# An antibody Fv against a BrnT family toxin

The Fv covers a surface of this BrnT family toxin from Hyphomicrobiales made of a strand, its flanking loops and a helix near the C terminus.

Target: MYFEWDEHKRLRNLEIHLIDFEDAARVFDAPYLKMRSDRGEETRFVAIGVLKGIEIAVVYTERQEACRIISARRARVNERTEYHEALKGSASERPD

Starting Fv: VH: QVQLVQSGAEVKKPGSSVKVSCKASGYTFTRRFMNWVRQAPGQGLEWIGQINAYDDKTNYNAKFQGRVTITVDKSTTTAYMELSSLRSEDTAVYFCAGALILNNGVNMLYWGQGTTVTVSS VL: DIQMTQSPSSLSASVGDRVTITCKASQDISKYLAWYQQKPGKAPKFLIYYANIRLWGVPDRFSGSGSGTDFTLTISSLQPEDFATYFCQQNYNTPYTFGQGTKLEIK

The two are predicted to dock like this:
């Protein structure tokens, strides 16, 4: 998976959220949850994963051969809950 | 806690239709795919199709040749699978399966208990 | 459509054995491969995704490996609760397709 971004957005994201896009890209190397997060008619995704022990949300779009990172921030409470529930899955036995 | 509860067993005549329901609870319904998978007696698993509850887009296995319709009712968090022009080969257990995208793949993590559909004359 | 072929179709093993199940895809599917366990009369249980990532709570005796066309599920020390049918499934392209299954029986 190849990554790209706007360099000015990378620097601003680092200033605001203290997360470098280059580091945020490592979320895709570990377990992550992908969700749709469209903005208007633009198809967008959010990847929820862990970076250096902290759950983060990476907002991105897909291009033919690249993941274009738009922003990276700490995951919200509900996003962290969804991430951990997804990784738990249906591992618990449940009689029907 | 995620639960998928399906409607009860059905016995159908050839040529008729069946509509199976799958009530979901314990997760955000509009952020999930609902898949339908069947298993004939003593056989493996066969994917029928899916609906993305985010945008209502469907994708069907071409094998079912337009005989299947998958829908959602977001107000009741219930998915439906309707299969028409039934034949004896459609005798199977039909499962709904809730799916998430993990590492860029659609993964069927949560499964209903199954609904037995028997097609006989 | 992408065909998934499992081997063996069945095997007999004893508690404590190491068992290996293979799965071959008819084309390159990268790592878009999942493994399921199914016991009689029950729905499939999701175990492994992206070829080698265990769902949380799946015992560490289960491991997956492979990329491209050749994939393996290994159970390092078989337990009584592991006797079941195992399916691989590709989620690279629709229609999503399953292997025919491998029935693991008590010897």
């Amino acid at each position: 998976m190849y990554f790209e971004w706007d360099e000015h957005k990378r620097l601003r994201n680092l200033e605001i959220h203290l997360i470098d896009f280059e580091d945020a890209a490592r979320v895709f190397d570990a377990p992550y949850l992908k969700m749709r997060s469209d903005r208007g008619e633009e198809t967008r995704f959010v990847a929820i994963g862990v970076l250096k022990g902290i759950e983060i949300a990476v907002v991105y779009t897909e291009r033919q051969e690249a993941c274009r990172i738009i922003s990276a921030r700490r995951a919200r409470v509900n996003e962290r809950t969804e991430y951990h529930e997804a990784l738990k899955g249906s591992a618990s036995e449940r009689p029907d | 806690q995620v639960q998928l509860v399906q409607s009860g067993a059905e016995v159908k005549k050839p040529g008729s239709s069946v509509k199976v329901s799958c009530k979901a609870s314990g997760y955000t319904f509009t952020r999930r795919f609902m898949n339908w998978v069947r298993q004939a007696p003593g056989q493996g698993l066969e994917w029928i199709g899916q609906i993305n509850a985010y945008d209502d887009k469907t994708n069907y296995n071409a094998k079912f040749q337009g005989r299947v319709t998958i829908t959602v009712d977001k107000s009741t968090t219930t998915a439906y699978m309707e299969l028409s022009s039934l034949r004896s080969e459609d005798t199977a257990v039909y499962f709904c399966a809730g799916a998430l995208i993990l590492n860029n793949g659609v993964n069927m993590l949560y499964w209903g208990q199954g609904t037995t559909v028997t097609v006989s004359s | 459509d992408i065909q998934m072929t499992q081997s063996p179709s069945s095997l007999s093993a004893s508690v404590g054995d190491r068992v290996t199940i293979t799965c071959k895809a008819s084309q390159d599917i990268s790592k878009y491969l999942a493994w399921y366990q199914q016991k009689p009369g029950k729905a499939p249980k999701f175990l492994i995704y992206y070829a080698n990532i265990r769902l949380w709570g799946v015992p560490d005796r289960f491991s997956g490996s492979g990329s491209g066309t050749d994939f393996t599920l290994t159970i390092s020390s078989l337990q009584p609760e592991d006797f079941a049918t195992y399916f691989c499934q590709q989620n690279y392209n629709t229609p999503y397709t399953f292997g025919q299954g491998t029935k693991l029986e008590i010897k």

Binder residues are marked HC or LC for heavy or light chain, and unmarked residues are the target's. Numbering is sequential along each chain. All structures and binding effects are computed predictions and may be mistaken.

## The strand and its neighbours

Step 1 makes HC R32->K/HC N103->L in the starting design. The arginine forms a salt bridge with E82, while the asparagine lies against P31 and Y32 and hydrogen-bonds to the backbone of A30 and Y32. The pair is predicted to be severely damaging. No reliable complex emerges, so neither mutation can be singled out.

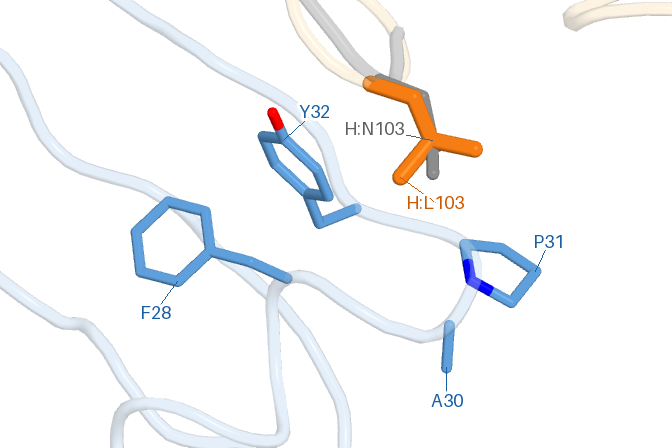
HC N103->L, overlaid on the earlier pose, with the old side chain gray, the new one orange and target F28, A30, P31 and Y32 blue. In every panel, a dashed line is a polar contact in that particular model; only those that persist from model to model count as bonds in the text.

Step 2, HC N104->I/HC Y110->G, replaces an asparagine hydrogen-bonded to Y32 and K34 and a tyrosine resting on G89. The predicted effect is very damaging, leaving the Fv without a dependable placement. Losing both a polar partner for K34 and an aromatic ring may be responsible.

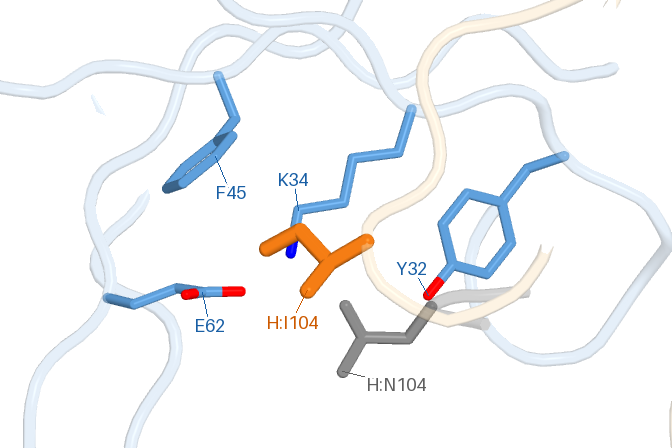
HC N104->I on the earlier pose, near Y32, K34, F45 and E62.

Step 3 is HC Y54->N/LC L55->G. The tyrosine covers R36 and D38 and bonds to the D38 backbone; the leucine meets L87, K88 and G89. This is predicted to be damaging. Neither replacement holds a contact, probably for lack of reach, and the Fv shifts. HC L102 picks up L87, but HC Y110 leaves G89 and LC W56 loses its backbone bond to L87.

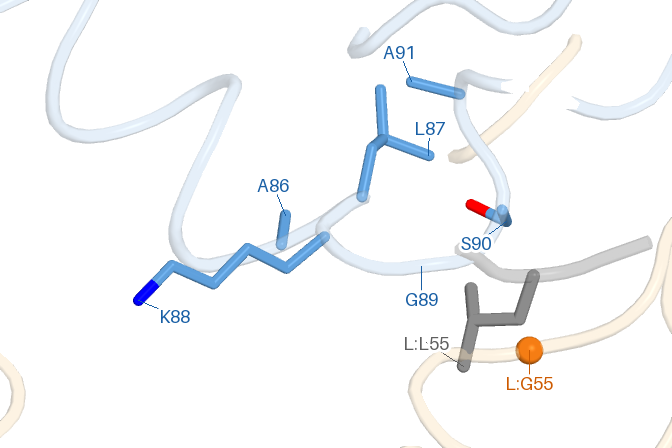
LC L55->G beside the stretch from A86 to A91.

In step 4, HC N52->D/HC N107->Q, the first asparagine only grazes R36 and the second has no lasting contact. The change is predicted to be highly advantageous and becomes the running best. HC D52 forms a salt bridge with R36, joining HC D55, while HC Q107 stays unengaged. A second carboxylate at the positively charged arginine is the likely cause, though the mutations are not tested separately.

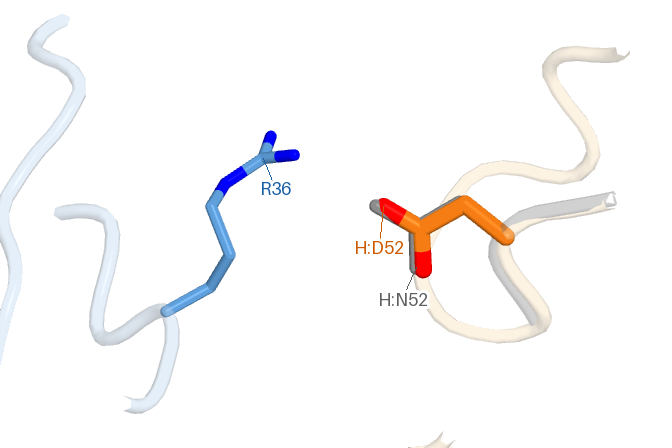
HC N52->D beside R36.

Step 5 adds HC Y54->W/LC I53->V, changing the tyrosine over R36 and D38 and an isoleucine against P31. It is predicted to be strongly damaging. Tryptophan keeps R36 but loses D38, backbone bond included, and valine only brushes P31. A larger ring may be no substitute for tyrosine's shape and hydroxyl.

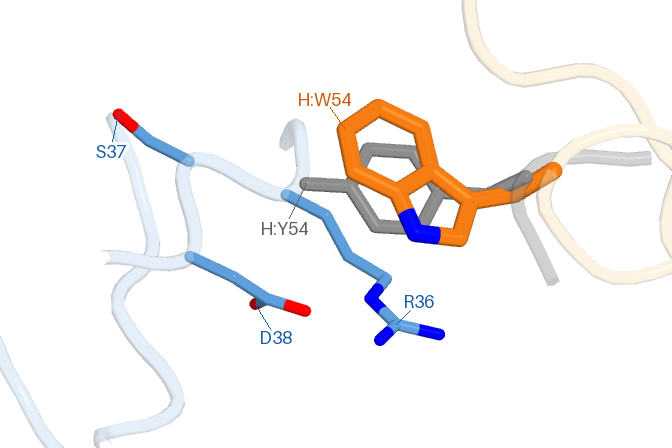
HC Y54->W with R36, S37 and D38.

Step 6, HC D55->S/HC L102->G, alters a salt-bridge partner of R36 and a leucine touching L33. The prediction is severely damaging, with no convincing bound arrangement. Removing a charge and a hydrophobic contact together plausibly loosens both ends of the strand.

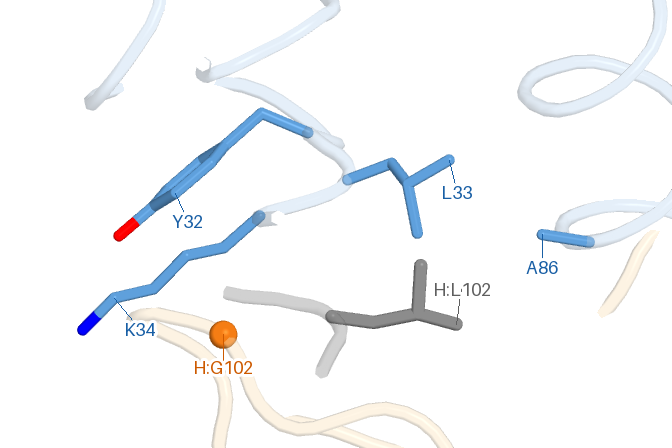
HC L102->G on the earlier pose, near Y32, L33, K34 and A86.

## The helix and the adjoining strand

Step 7 brings HC R32->M/HC L109->T. The arginine pairs with E82; the leucine touches A86 and bonds through its backbone to S90. Predicted to be advantageous, both mutations join the running best. Methionine makes no persistent contact and threonine sits against G89, while HC Y27 now lies on E82 and E85 and bonds to the E82 backbone. The gain may therefore be indirect, and the old salt bridge appears dispensable.

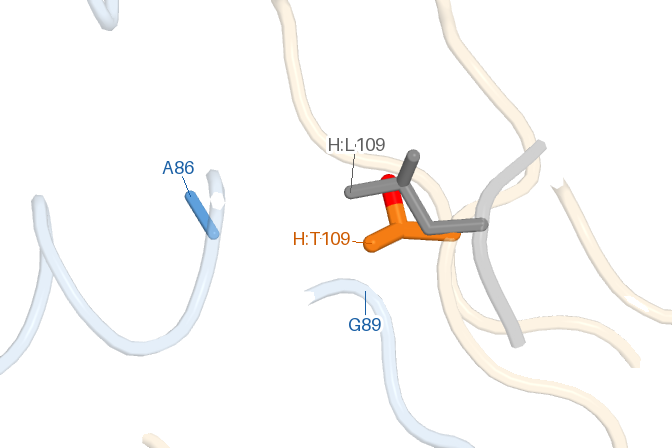
HC L109->T with A86 and G89.

Step 8, HC Y27->W/HC Y110->S, changes the tyrosine on E82 and E85 and another that now spans G89, S90 and A91 and bonds to the backbone of E85 and A86. The result is predicted to be damaging. Tryptophan meets E85 and A86 without a hydrogen bond, and serine disengages. Tyrosine probably suits these sites by combining a broad ring with a hydroxyl that can reach the backbone.

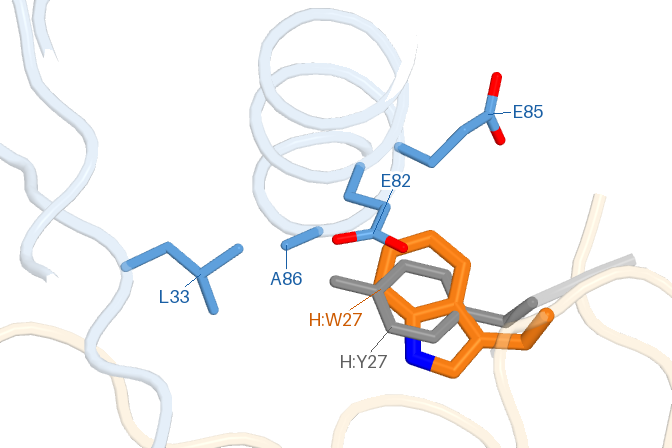
HC Y27->W among L33, E82, E85 and A86.

Step 9 is HC I101->Q/HC N103->M. These residues pair backbone to backbone with K34 and Y32 respectively, and the asparagine also contacts A30 and P31. The mutations are predicted to be tolerated, an essentially neutral change that is not kept. Both backbone pairings survive, glutamine still lies along K34, and methionine covers A30 to Y32 without the asparagine's side-chain bonds. HC L102 gains A86 as HC L100 loses L33. Main-chain bonding may explain this latitude.

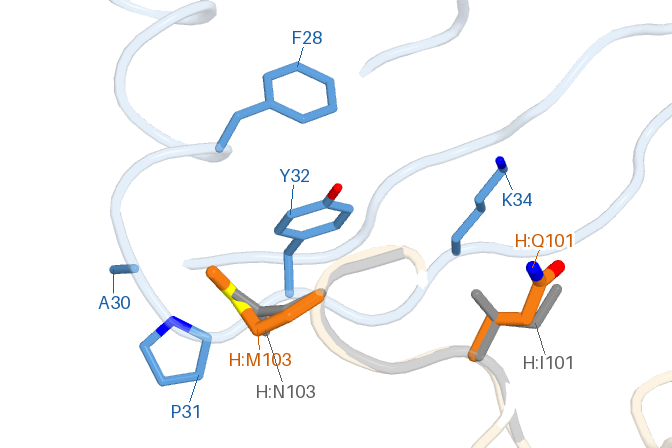
HC I101->Q/HC N103->M with F28, A30, P31, Y32 and K34.

Step 10, HC Y54->Q/HC N103->S, replaces the ring on R36 and D38 and the amide bonded to A30 and Y32. It is predicted to be very damaging, and the Fv cannot be placed reliably. Since the asparagine is replaceable in step 9, I suspect the lost ring, although serine may also be too small to pack as methionine does.

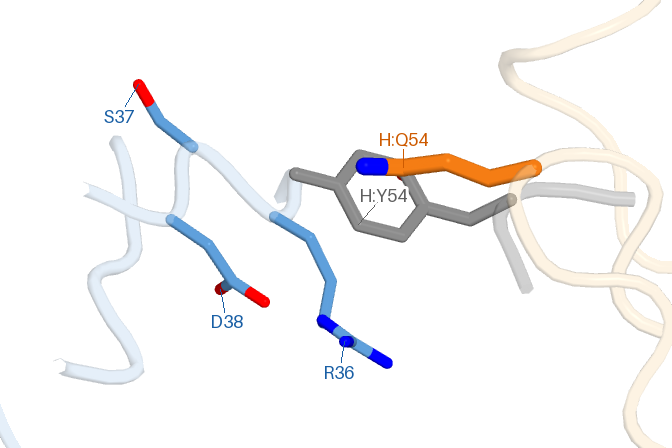
HC Y54->Q on the earlier pose, near R36, S37 and D38.

## The end of the helix

In step 11, HC N104->F/HC Y110->L, the asparagine bonds to K34 and the tyrosine bridges E85 and A86 to the following loop. The combination is predicted to be severely damaging. There is no trustworthy complex to inspect, but neither new side chain can hydrogen-bond, which may matter here as in step 2.

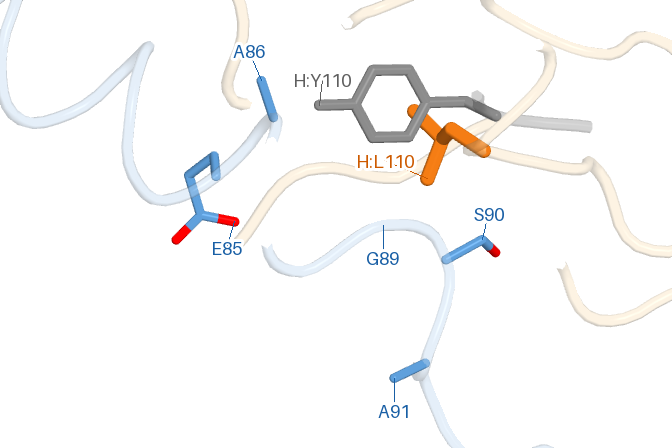
HC Y110->L with E85, A86, G89, S90 and A91.

Step 12 makes HC D55->E/HC Y110->Q, at an aspartate paired with R36 and the same tyrosine at the helix end. The predicted effect is damaging. Neither replacement stays in contact, and HC Y27 lets go of E82 and E85, although HC V2 gains E85 and LC W56 gains Y83. Glutamate keeps the charge yet loses the salt bridge, suggesting that length matters too.

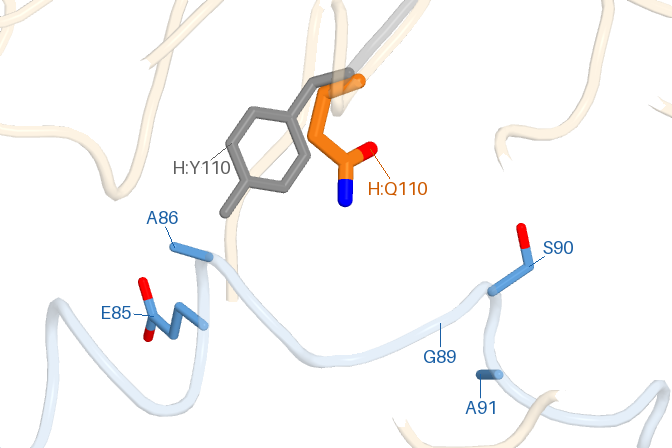
HC Y110->Q with E85, A86, G89, S90 and A91.

## Across strand and helix

Step 13, HC T28->F/HC R31->W, changes a threonine hydrogen-bonded to E82 and an arginine that pairs with E82 and touches M35. This is predicted to be tolerated, about level with the running best, which stays unchanged. Phenylalanine covers E82, E85 and A86; tryptophan lies on M35 and R36 and bonds to the R36 backbone. HC Y27 trades E82 for T81. New packing seems to offset the lost polar contacts.

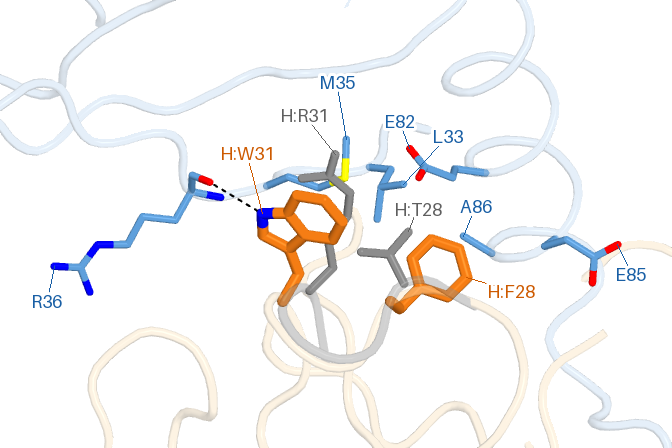
HC T28->F/HC R31->W with L33, M35, R36, E82, E85 and A86.

Step 14, HC L102->K/LC L55->I, replaces leucines resting on L33 and L87 respectively. It is predicted to be highly damaging, with no credible docking. A charge against hydrophobic L33 is a likely problem, though isoleucine's different branching could contribute.

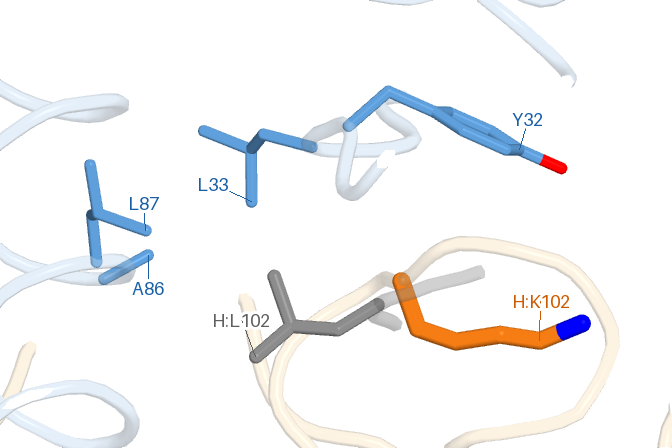
HC L102->K with Y32, L33, A86 and L87.

Step 15 is HC T28->N/HC Y54->I, at the threonine bonded to E82 and the tyrosine over R36 and D38. The pair is predicted to be damaging. Asparagine only skims E82 and isoleucine hardly reaches R36, so apparently nothing compensates for the lost hydrogen bonds.

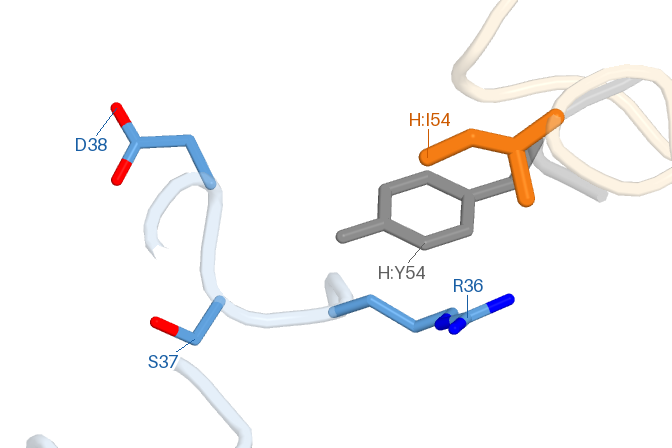
HC Y54->I with R36, S37 and D38.

Step 16, HC Y54->A/HC Y110->I, exchanges the tyrosine on R36 and D38 and the one at the helix end. The prediction is strongly damaging. Alanine makes no stable contact, isoleucine retains only G89, and LC W56 loses H84. Aliphatic side chains presumably cannot supply the same reach or hydrogen bonds.

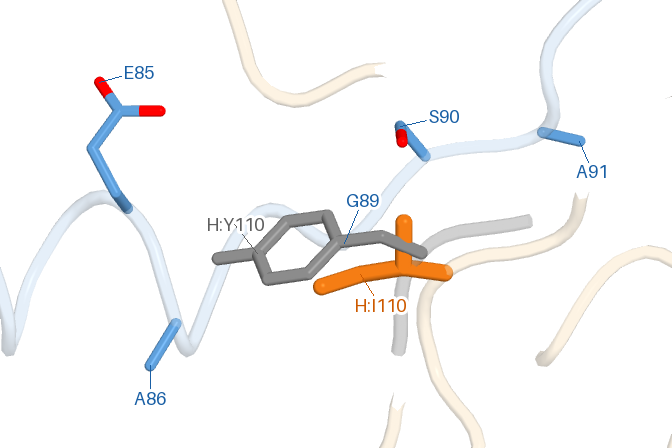
HC Y110->I with E85, A86, G89, S90 and A91.

## The whole interface

The overall best combines HC N52->D/HC N107->Q from step 4 with HC R32->M/HC L109->T from step 7. It is predicted to be far better than the start, with a confidently modelled interface.

Final Fv: VH: QVQLVQSGAEVKKPGSSVKVSCKASGYTFTRMFMNWVRQAPGQGLEWIGQIDAYDDKTNYNAKFQGRVTITVDKSTTTAYMELSSLRSEDTAVYFCAGALILNNGVQMTYWGQGTTVTVSS VL: DIQMTQSPSSLSASVGDRVTITCKASQDISKYLAWYQQKPGKAPKFLIYYANIRLWGVPDRFSGSGSGTDFTLTISSLQPEDFATYFCQQNYNTPYTFGQGTKLEIK

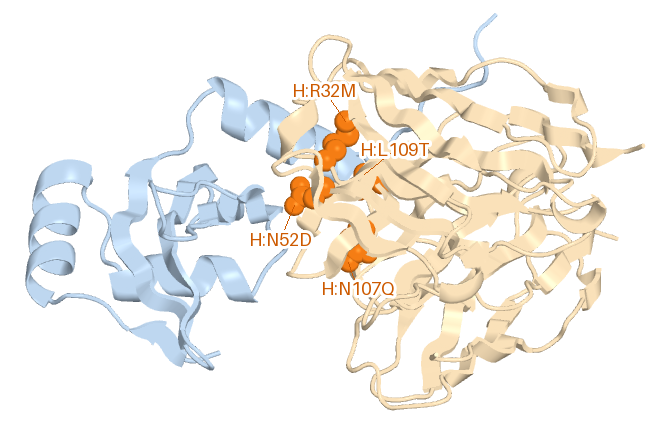
The final complex, with the target pale blue, the binder pale orange and side chains that differ from the start as orange spheres.

The predictions favor aspartates at HC 52 and HC 55 around R36, with tyrosine at HC 54 reaching D38. Along the strand, they favor leucine at HC 102 against L33, asparagine at HC 104 for K34, and backbone pairing from HC 101 and HC 103. At the helix, they favor tyrosines at HC 27 and HC 110, leucine at LC 55 against L87, and the combination of HC M32 and HC T109.

There is some room for other side chains at HC 101 and HC 103, and for aromatics together at HC 28 and HC 31. Because every mutation comes paired, individual preferences remain inferences. With that caution, the predictions argue against replacing HC Y54 or HC Y110, altering HC D55, making HC 104 hydrophobic, or putting glycine or lysine against L33.